Worked steps in redesigning a minibinder against a Treponema dehydratase

The target is 3-hydroxylacyl-ACP dehydratase from Treponema, and the binder is a 79-residue miniprotein.
Target sequence: MTDDALPQQMDRSMIEKLLPHKGKMFLQDRITSYDPEANIICTEFDVKEDCIFYDVAAGGIPGWASFEIMAQGISALASIKRILRHDMTPPKSGVVLSVTDFSAAQSVFKKGEVLYMTVSEDCCVGNVYKYFCRLYLDRDKTDLKIQTNISVMEVDDIRGVLENNV
Starting binder sequence: MIEIIIKDGKPTVTKDEDNADYEVIVEPLDGGKSFAVVVRDADDKVVAAVFQYADPGDTVTIKINIDPDKNSIHILKEI

A model of the two together, with the target as the first chain:
């Protein structure tokens, strides 16, 4: 991945360089566009059997599992923004993630379906970032199936947070 | 609250009474340097899944609070 020219579209092998996720937990197949000024990223994921969420009896993945797929889109956008800003600060030690207001029109996404996703930053208060996430079953983004809010708070002292959260 | 502690590649799972019926699976990935944590409900459906990097020699903690009444999942983890 070059610091001089970051492509607007990325395949799976390029995205692997942006994210720490590996193997069955790597849930990004394509980035089709991003706009760091508007804080938007569009990603795609092919539903396939080698995904950790895959349920053989259902022939697919459960709809709510899409929150992790969209959270990886958030991570990719954040990584892209750090690269473009030449941000050399150390990464934070931990995160608090909240998935709220999850709405699903489809309870299972079948093998062979392509998930088309848009993640946009809705707001930031201090170090809490709220992302509005949408998932569609079509490239033109007319068949909306999932909406949710994913809130992210990065923390410097995750040990302290974990010890105090009983 | 569901607590997962990974120490030297060995996961330990603790569940309170409210979460006793959730099944927690910790699957090693990347030669044991990272882990997928998968939570299934009493109907054997996956309700939460998270990725966690855990180097040998480190102790890593993940806390998951599932609140089905509020349609929310809260995950506290190390990066």
């Amino acid at each position: 991945m070059t610091d001089d020219a970051l492509p607007q579209q990325m395949d799976r092998s390029m995205i692997e360089k942006l994210l720490p996720h590996k193997g069955k937990m790597f849930l990004q197949d394509r980035i089709t566009s991003y706009d760091p000024e508007a804080n938007i990223i569009c990603t795609e994921f092919d539903v396939k059997e080698d995904c950790i969420f895959y349920d053989v009896a259902a022939g697919g993945i459960p709809g709510w599992a899409s929150f992790e797929i969209m959270a990886q889109g958030i991570s990719a956008l954040a990584s892209i923004k750090r690269i473009l800003r030449h941000d050399m600060t150390p990464p934070k030690s931990g995160v608090v993630l909240s998935v709220t207001d999850f709405s699903a029109a489809q309870s299972v996404f079948k093998k062979g379906e392509v998930l088309y996703m848009t993640v946009s930053e809705d707001c930031c208060v201090g170090n809490v970032y709220k992302y509005f996430c949408r998932l569609y079953l079509d490239r033109d983004k007319t068949d909306l199936k999932i909406q949710t809010n994913i809130s992210v708070m990065e923390v410097d002292d995750i040990r302290g947070v974990l010890e105090n959260n009983v | 609250m569901i607590e997962i502690i990974i120490k030297d590649g060995k996961p330990t799972v603790t569940k309170d009474e409210d979460n006793a019926d959730y099944e927690v699976i910790v699957e090693p990935l990347d030669g044991g340097k990272s882990f997928a944590v998968v939570v299934r409900d009493a109907d054997d459906k996956v309700v939460a899944a998270v990725f966690q990097y855990a180097d040998p020699g480190d102790t890593v903690t993940i806390k998951i609070n599932i609140d089905p009444d509020k349609n929310s999942i809260h995950i506290l983890k190390e990066i």
Everything said here about structure, contacts or binding is a model's prediction; none of it has been measured in an experiment.

Q: The starting design is the first working design. Its Lys77 sits in strand 7, where its backbone pairs with the backbone of the target's Val95 and its side chain rests against that same valine. Step 1 is the mutation Lys77 to Trp. Would it make the binder better?
A: Probably not; it looks far worse, and the starting design stays the working design. With Trp77 the model no longer settles on a clear placement for the binder, so there are no new contacts to read. The backbone pairing doesn't depend directly on the side chain, so the trouble probably lies in swapping a flexible, charged chain for a bulky aromatic one.

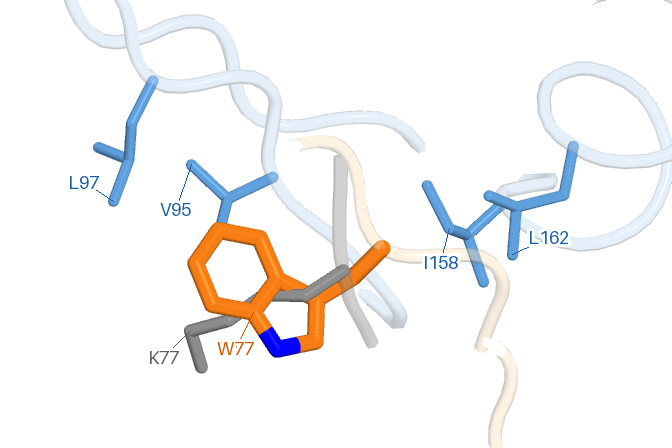
Lys77 to Trp, with the variant laid onto the earlier design's pose: old side chain gray, new one orange, and target residues Val95, Leu97, Ile158 and Leu162 blue. The close-ups each come from a single predicted structure, whose polar contacts are dashed; some don't hold up in repeat predictions, and the text doesn't count them.

Q: Step 2 turns to Tyr53 in strand 5 of the binder, which has no lasting contact with the target in the working design. The mutation is Tyr53 to Glu, exchanging a large aromatic side chain for a smaller, negatively charged one. Is the binder predicted to bind better or worse after it?
A: Worse, by the prediction, and the working design is unchanged. Again the variant has no reliably modelled placement. Since Tyr53 touches nothing steadily to begin with, the contacts don't explain the drop.

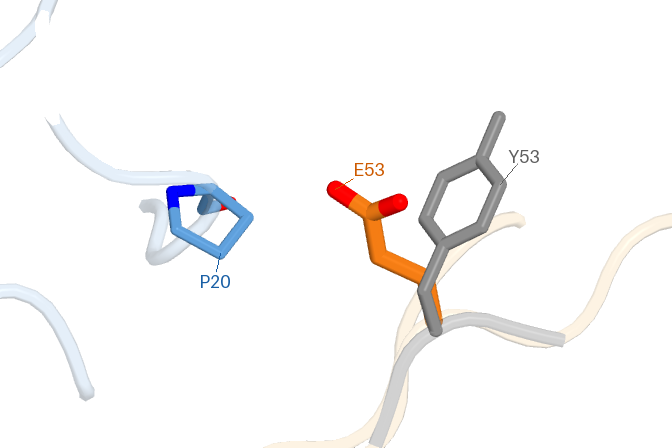
Tyr53 to Glu, with the variant laid onto the earlier design's pose, near target residue Pro20.

Q: Step 3 makes three mutations at once: Ser34 to Val, His74 to Asn and Ile79 to Leu. Ser34, in strand 4, has no steady target contact. His74, in strand 7, hydrogen-bonds to the target's Ser98. Ile79, in the loop at the binder's end, pairs through its backbone with the target's Ser93 and lies against Ser93, Gly94 and Val95. Would the triple variant be a stronger or a weaker candidate for binding the target?
A: Stronger, it seems, so it becomes the working design. Val34 now touches the target's Met25, Asn74 keeps the hydrogen bond to Ser98, and Leu79 keeps its backbone pairing and its contact with Gly94 and Val95. The binder's Phe51 also reaches the target's Trp64. A greasy valine near a methionine is a plausible help, but the three mutations arrive together and the gain can't be assigned to any one of them.

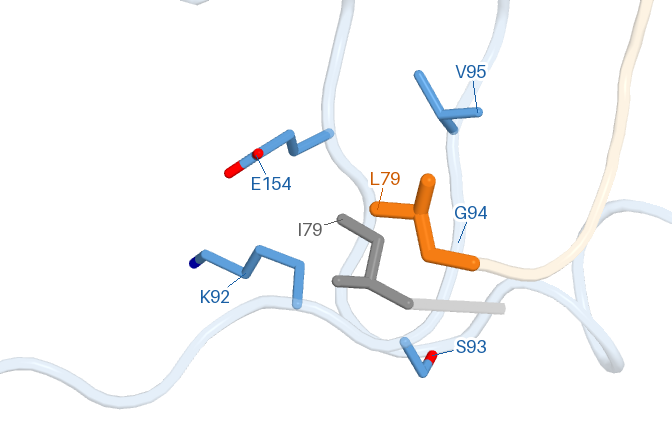
Ile79 to Leu, with target residues Lys92, Ser93, Gly94, Val95 and Glu154.

Q: Step 4 brings back Tyr53 to Glu, this time in a working design that carries Val34, Asn74 and Leu79. Here Tyr53 does touch the target, resting on Met25. Would this mutation make the binder better?
A: Probably, yes, and Glu53 joins the working design. Glu53 still lies against Met25. Elsewhere, the binder's Val34 now reaches the target's Ile52, and the binder's Asp58 forms a salt bridge with the target's Arg159. The same mutation looks worse in step 2, so its predicted value seems to depend on the rest of the binder; which of the three earlier changes matters can't be told.

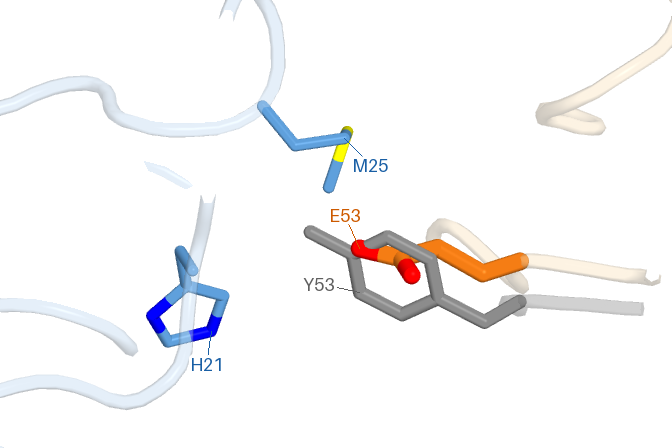
Tyr53 to Glu, with target residues His21 and Met25.

Q: In step 5 the mutation is Val46 to Tyr. Val46 lies in a binder loop and rests against the target's Trp64. Is the binder expected to bind better or worse with a much larger, aromatic side chain here?
A: Worse, apparently, and by a wide margin; the working design stays as it is. Tyr46 still meets Trp64, but the binder's Val34 loses its contact with the target's Ile52. The extra bulk may be hard to accommodate, though the listed contacts change too little to account for so large a fall.

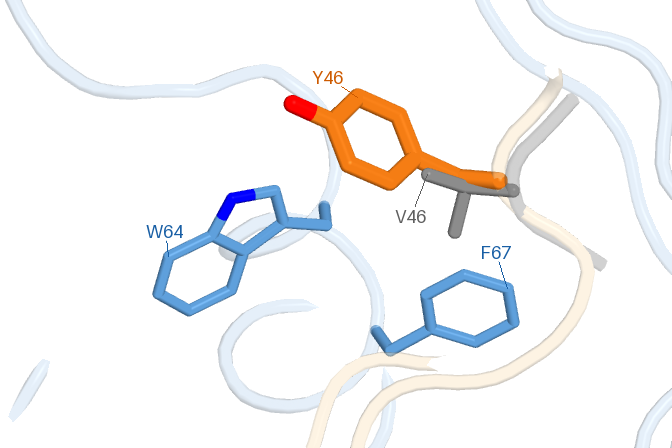
Val46 to Tyr, with target residues Trp64 and Phe67.

Q: Step 6 looks at Glu78, near the end of strand 7. It touches the target's Ile158 and Arg159 and forms a salt bridge with that arginine. The mutation is Glu78 to Gln, nearly the same shape without the charge. Would the variant be a stronger or a weaker candidate for binding the target?
A: Weaker, it seems, and it isn't carried forward. Gln78 keeps only the contact with Ile158. The salt bridge to Arg159 is gone, and so is the one from the binder's Asp58 to the same arginine. The likely reason is charge: a neutral side chain can't pair with arginine as an acid does.

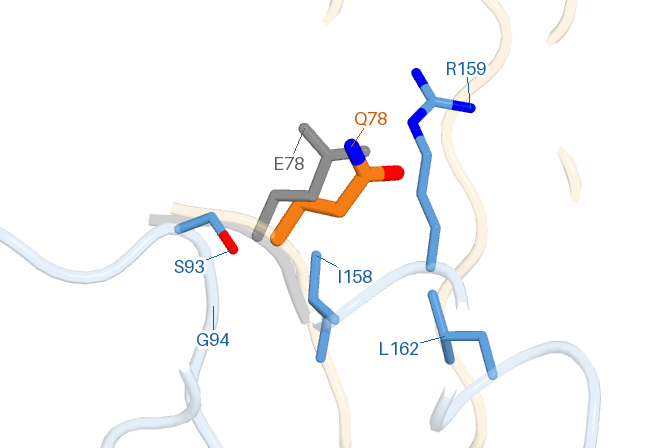
Glu78 to Gln, with target residues Ser93, Gly94, Ile158, Arg159 and Leu162.

Q: Step 7 returns to Lys77, still paired through its backbone with the target's Val95 and resting on that residue. The mutation is Lys77 to Glu, which reverses the charge. Would it make the binder better?
A: Probably not; it looks far worse, and the working design holds. As with Trp77, the model finds no dependable placement. Tryptophan and glutamate differ in size and character, but both remove lysine's positive charge, which may be what this position needs.

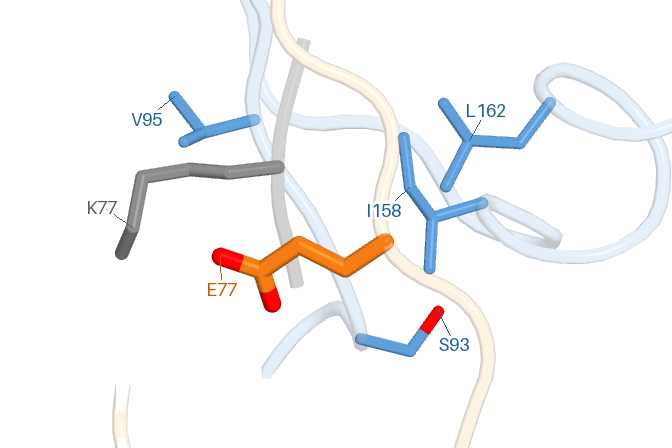
Lys77 to Glu, with the variant laid onto the earlier design's pose, near target residues Ser93, Val95, Ile158 and Leu162.

Q: Step 8 combines Val34 to Ser, Ala49 to Ser and Asp55 to Ser. Val34, in strand 4, touches the target's Met25 and Ile52. Ala49, in strand 5, sits against the target's Trp64 and Phe67. Asp55, in a loop, has no steady target contact. Does the model predict better or worse binding after all three?
A: Worse, according to the prediction, so none is kept. The whole binder shifts on the target. Ser34 loses its contacts, Ser49 meets Phe53 and hydrogen-bonds to the target's Glu68, and Ser55 still touches nothing steadily. Losing valine's greasy surface beside Met25 and Ile52 may contribute, but the mutations come as a set and none can be blamed alone.

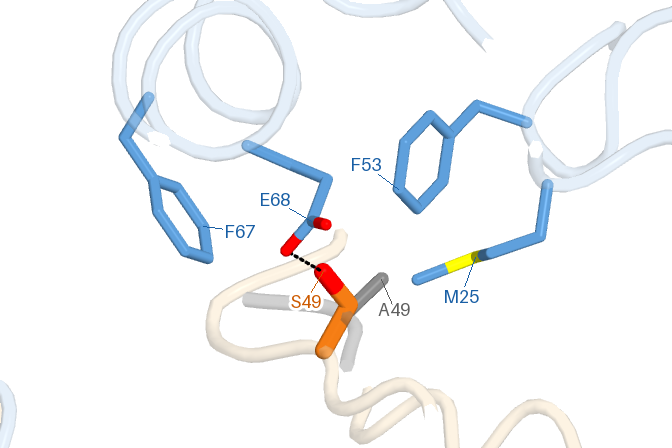
Ala49 to Ser, with the old binder laid onto the new pose, near target residues Met25, Phe53, Phe67 and Glu68.

Q: Step 9 tests position 49 by itself. Ala49 is again the residue lying against the target's Trp64 and Phe67, and the mutation is Ala49 to Leu, a larger greasy side chain. Would the variant be a stronger or a weaker candidate for binding the target?
A: Weaker, it seems, by a large margin, and the working design keeps Ala49. Leu49 still touches Trp64 but not Phe67, and the neighboring Ala36 of the binder loses its own contact with Trp64. The probable reason is size: there seems to be little spare room here.

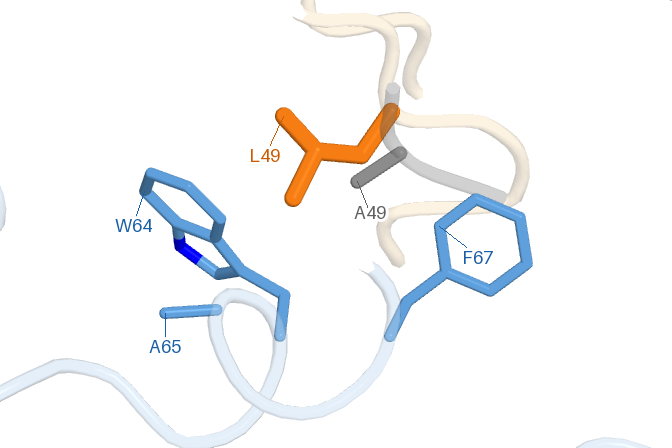
Ala49 to Leu, with target residues Trp64, Ala65 and Phe67.

Q: Step 10 is Leu29 to Asp. Leu29 lies in a binder loop and rests against the target's Ile52, so the mutation puts a negative charge where a greasy side chain was. Would it make the binder better?
A: Probably, yes, and Asp29 enters the working design. Asp29 touches both Ile52 and Phe53 of the target. Around it, the binder's Val34 and Ala36 also gain contact with Phe53, and its Phe51 reaches the target's Leu27, while Asp30 lets go of Ile52. The improvement goes with these added greasy contacts nearby; why an acid should favor them isn't clear from the model.

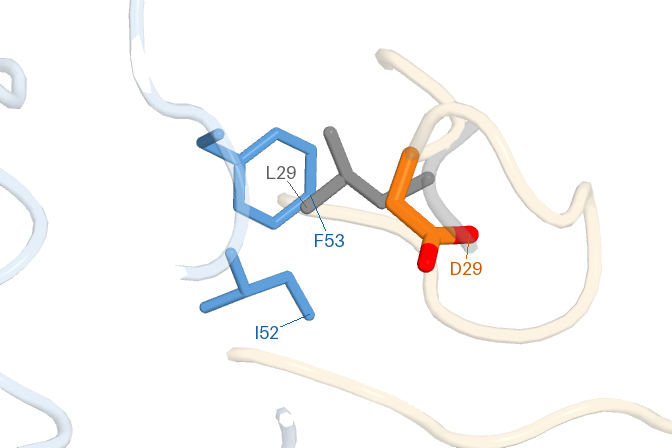
Leu29 to Asp, with target residues Ile52 and Phe53.

Q: Step 11 repeats Glu78 to Gln in the working design that now carries Asp29. Glu78 still contacts the target's Ile158 and Arg159, with the salt bridge to Arg159 in place. Is the binder predicted to bind better or worse after this mutation?
A: Worse, apparently, and this time far worse, so Glu78 stays. The model no longer places the variant with any certainty. The direction agrees with step 6, and the lost negative charge opposite Arg159 remains the likeliest reason.

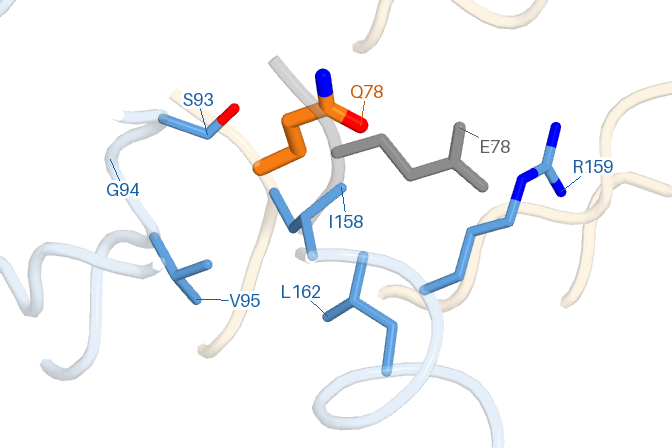
Glu78 to Gln, with target residues Ser93, Gly94, Val95, Ile158, Arg159 and Leu162.

Q: Step 12 is Lys77 to Phe. The lysine's contacts are as before, backbone pairing and side-chain contact with the target's Val95, and the replacement is aromatic and uncharged. Would the variant be a stronger or a weaker candidate for binding the target?
A: Weaker, it seems, and by a lot; Lys77 remains. Once more the predicted placement is unreliable. Phenylalanine joins tryptophan and glutamate here, and the loss of positive charge is the feature all three share.

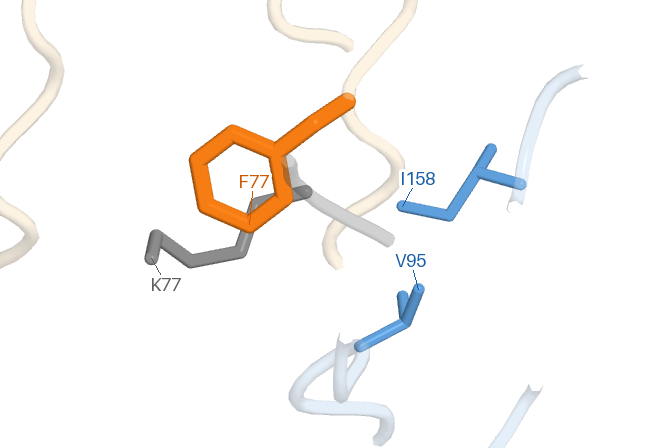
Lys77 to Phe, with target residues Val95 and Ile158.

Q: Step 13 makes one of the smallest changes possible, Val50 to Ile. Val50 is in strand 5 of the binder and makes only a marginal contact with the target's Leu97. Would it make the binder better?
A: Probably not; it looks far worse, and the working design is unchanged. The model loses a clear placement for the binder. One extra carbon on a residue with so little target contact doesn't explain a fall this large.

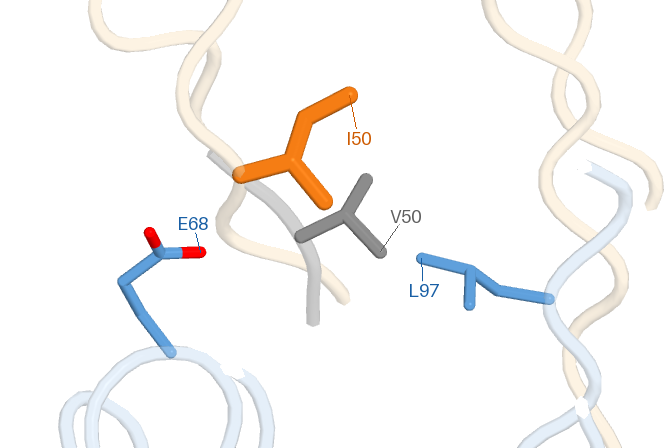
Val50 to Ile, with target residues Glu68 and Leu97.

Q: Step 14 is Glu78 to Ala, which removes most of the side chain that touches the target's Ile158 and Arg159 and forms the salt bridge with Arg159. Is binding expected to come out better or worse?
A: Worse, it appears, by a wide margin, and Glu78 is kept. No trustworthy placement comes out of the model. Alanine, like glutamine, has no charge to offer the arginine, which is the likely cause.

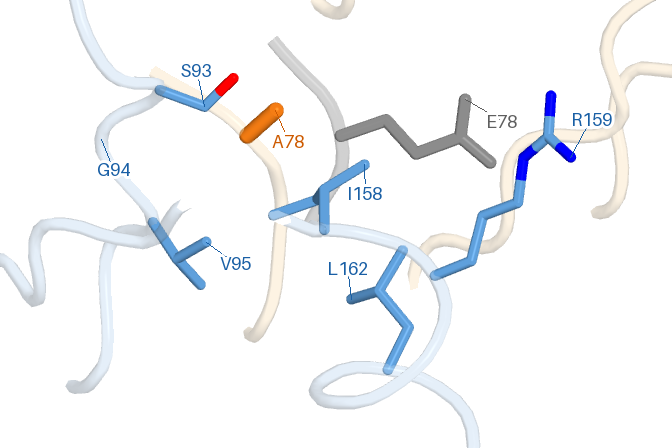
Glu78 to Ala, with target residues Ser93, Gly94, Val95, Ile158, Arg159 and Leu162.

Q: Step 15 concerns Phe51, in strand 5 of the binder. It touches six target residues: Met25, Leu27, Phe53, Trp64, Ala65 and Glu68. The mutation is Phe51 to Asn, smaller and polar. Would the variant be a stronger or a weaker candidate for binding the target?
A: Weaker, it seems, and far so; Phe51 stays. Asn51 touches only His21 and Met25 and hydrogen-bonds to Glu68. The binder shifts, its Asp29 and Val34 lose Phe53, and Val34 also loses Ile52, while Ile75 gains Phe67. The new hydrogen bond probably can't make up for the greasy aromatic surface that is lost.

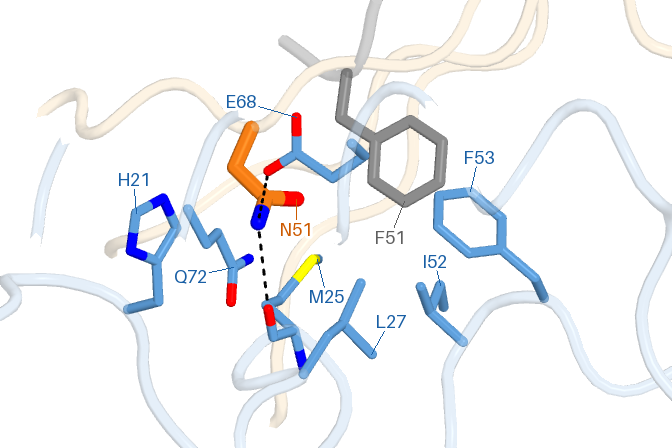
Phe51 to Asn, with target residues His21, Met25, Leu27, Ile52, Phe53, Glu68 and Gln72.

Q: Step 16 is Glu78 to Ile. The glutamate's partners are still the target's Ile158 and Arg159, with the salt bridge to the arginine, and the new side chain is greasy and uncharged. Would this mutation make the binder better?
A: Probably not; it looks far worse, and the working design keeps Glu78. The variant has no settled placement. Glutamine, alanine and isoleucine differ in size and greasiness, but none can form a salt bridge with Arg159.

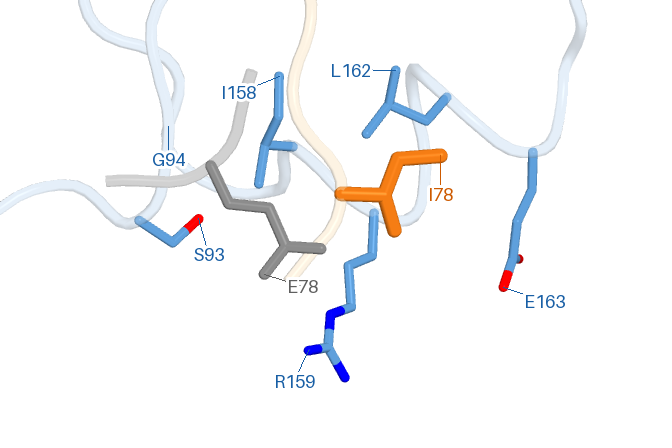
Glu78 to Ile, with the variant laid onto the earlier design's pose, near target residues Ser93, Gly94, Ile158, Arg159, Leu162 and Glu163.

Q: Step 17 is Glu27 to Lys. Glu27, in strand 3 of the binder, only grazes the target's Phe53 and Trp64. The mutation turns a negative charge into a positive one on a longer side chain. Is the binder predicted to bind better or worse after it?
A: Better, by the prediction, and Lys27 is carried forward. Lys27 now makes firm contact with both Phe53 and Trp64. A positively charged side chain can sit favorably against aromatic rings, which is a likely reason for the gain.

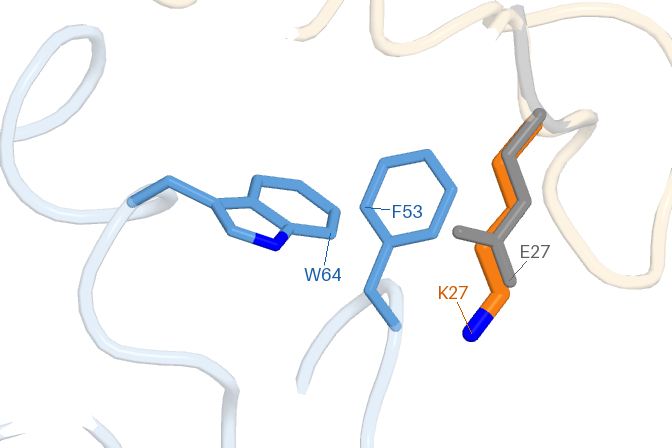
Glu27 to Lys, with target residues Phe53 and Trp64.

That variant is the best design overall, and it is predicted to be far better than the starting one. It differs from the start by Lys27, Asp29, Val34, Glu53, Asn74 and Leu79.
Final binder sequence: MIEIIIKDGKPTVTKDEDNADYEVIVKPDDGGKVFAVVVRDADDKVVAAVFQEADPGDTVTIKINIDPDKNSINILKEL

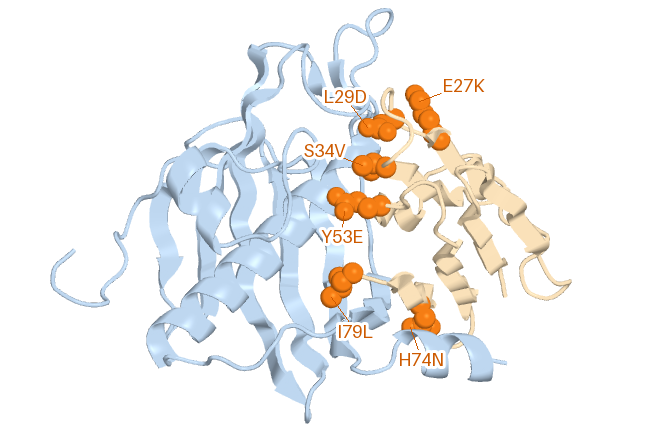
The whole final complex, target pale blue and binder pale orange, with the side chains that differ from the start shown as orange spheres.

What does this target want from a binder? The predictions favor a greasy face against the target's Met25, Ile52, Phe53 and Trp64. Phe51 is its center and should stay large and aromatic, since asparagine there looks far worse. Position 49 favors a small alanine: leucine alone looks far worse, while serine was tried only alongside other changes. Valine at 46 is favored over tyrosine, and valine at 50 over isoleucine, though the contacts explain neither well. Valine at 34 fits the greasy patch, but it was only ever changed together with other residues, so its own worth is uncertain.

At the rim of that patch, charge is welcome in places. Lysine at 27 and aspartate at 29 each look better when changed alone. Glutamate at 53 looks worse in the starting design and better after step 3, so it should be judged in context.

Along strand 7, the binder's backbone pairs with the target strand around Val95, Leu97 and Val99. There the predictions favor keeping Lys77, where tryptophan, glutamate and phenylalanine all look far worse, and keeping an acid at 78 to face Arg159, where every uncharged replacement tried looks worse. Asparagine at 74 and leucine at 79 keep the key contacts, but their separate effects are unknown. The changes to avoid are extra bulk at 46 and 49, a small polar residue at 51, and the loss of either charge at 77 and 78.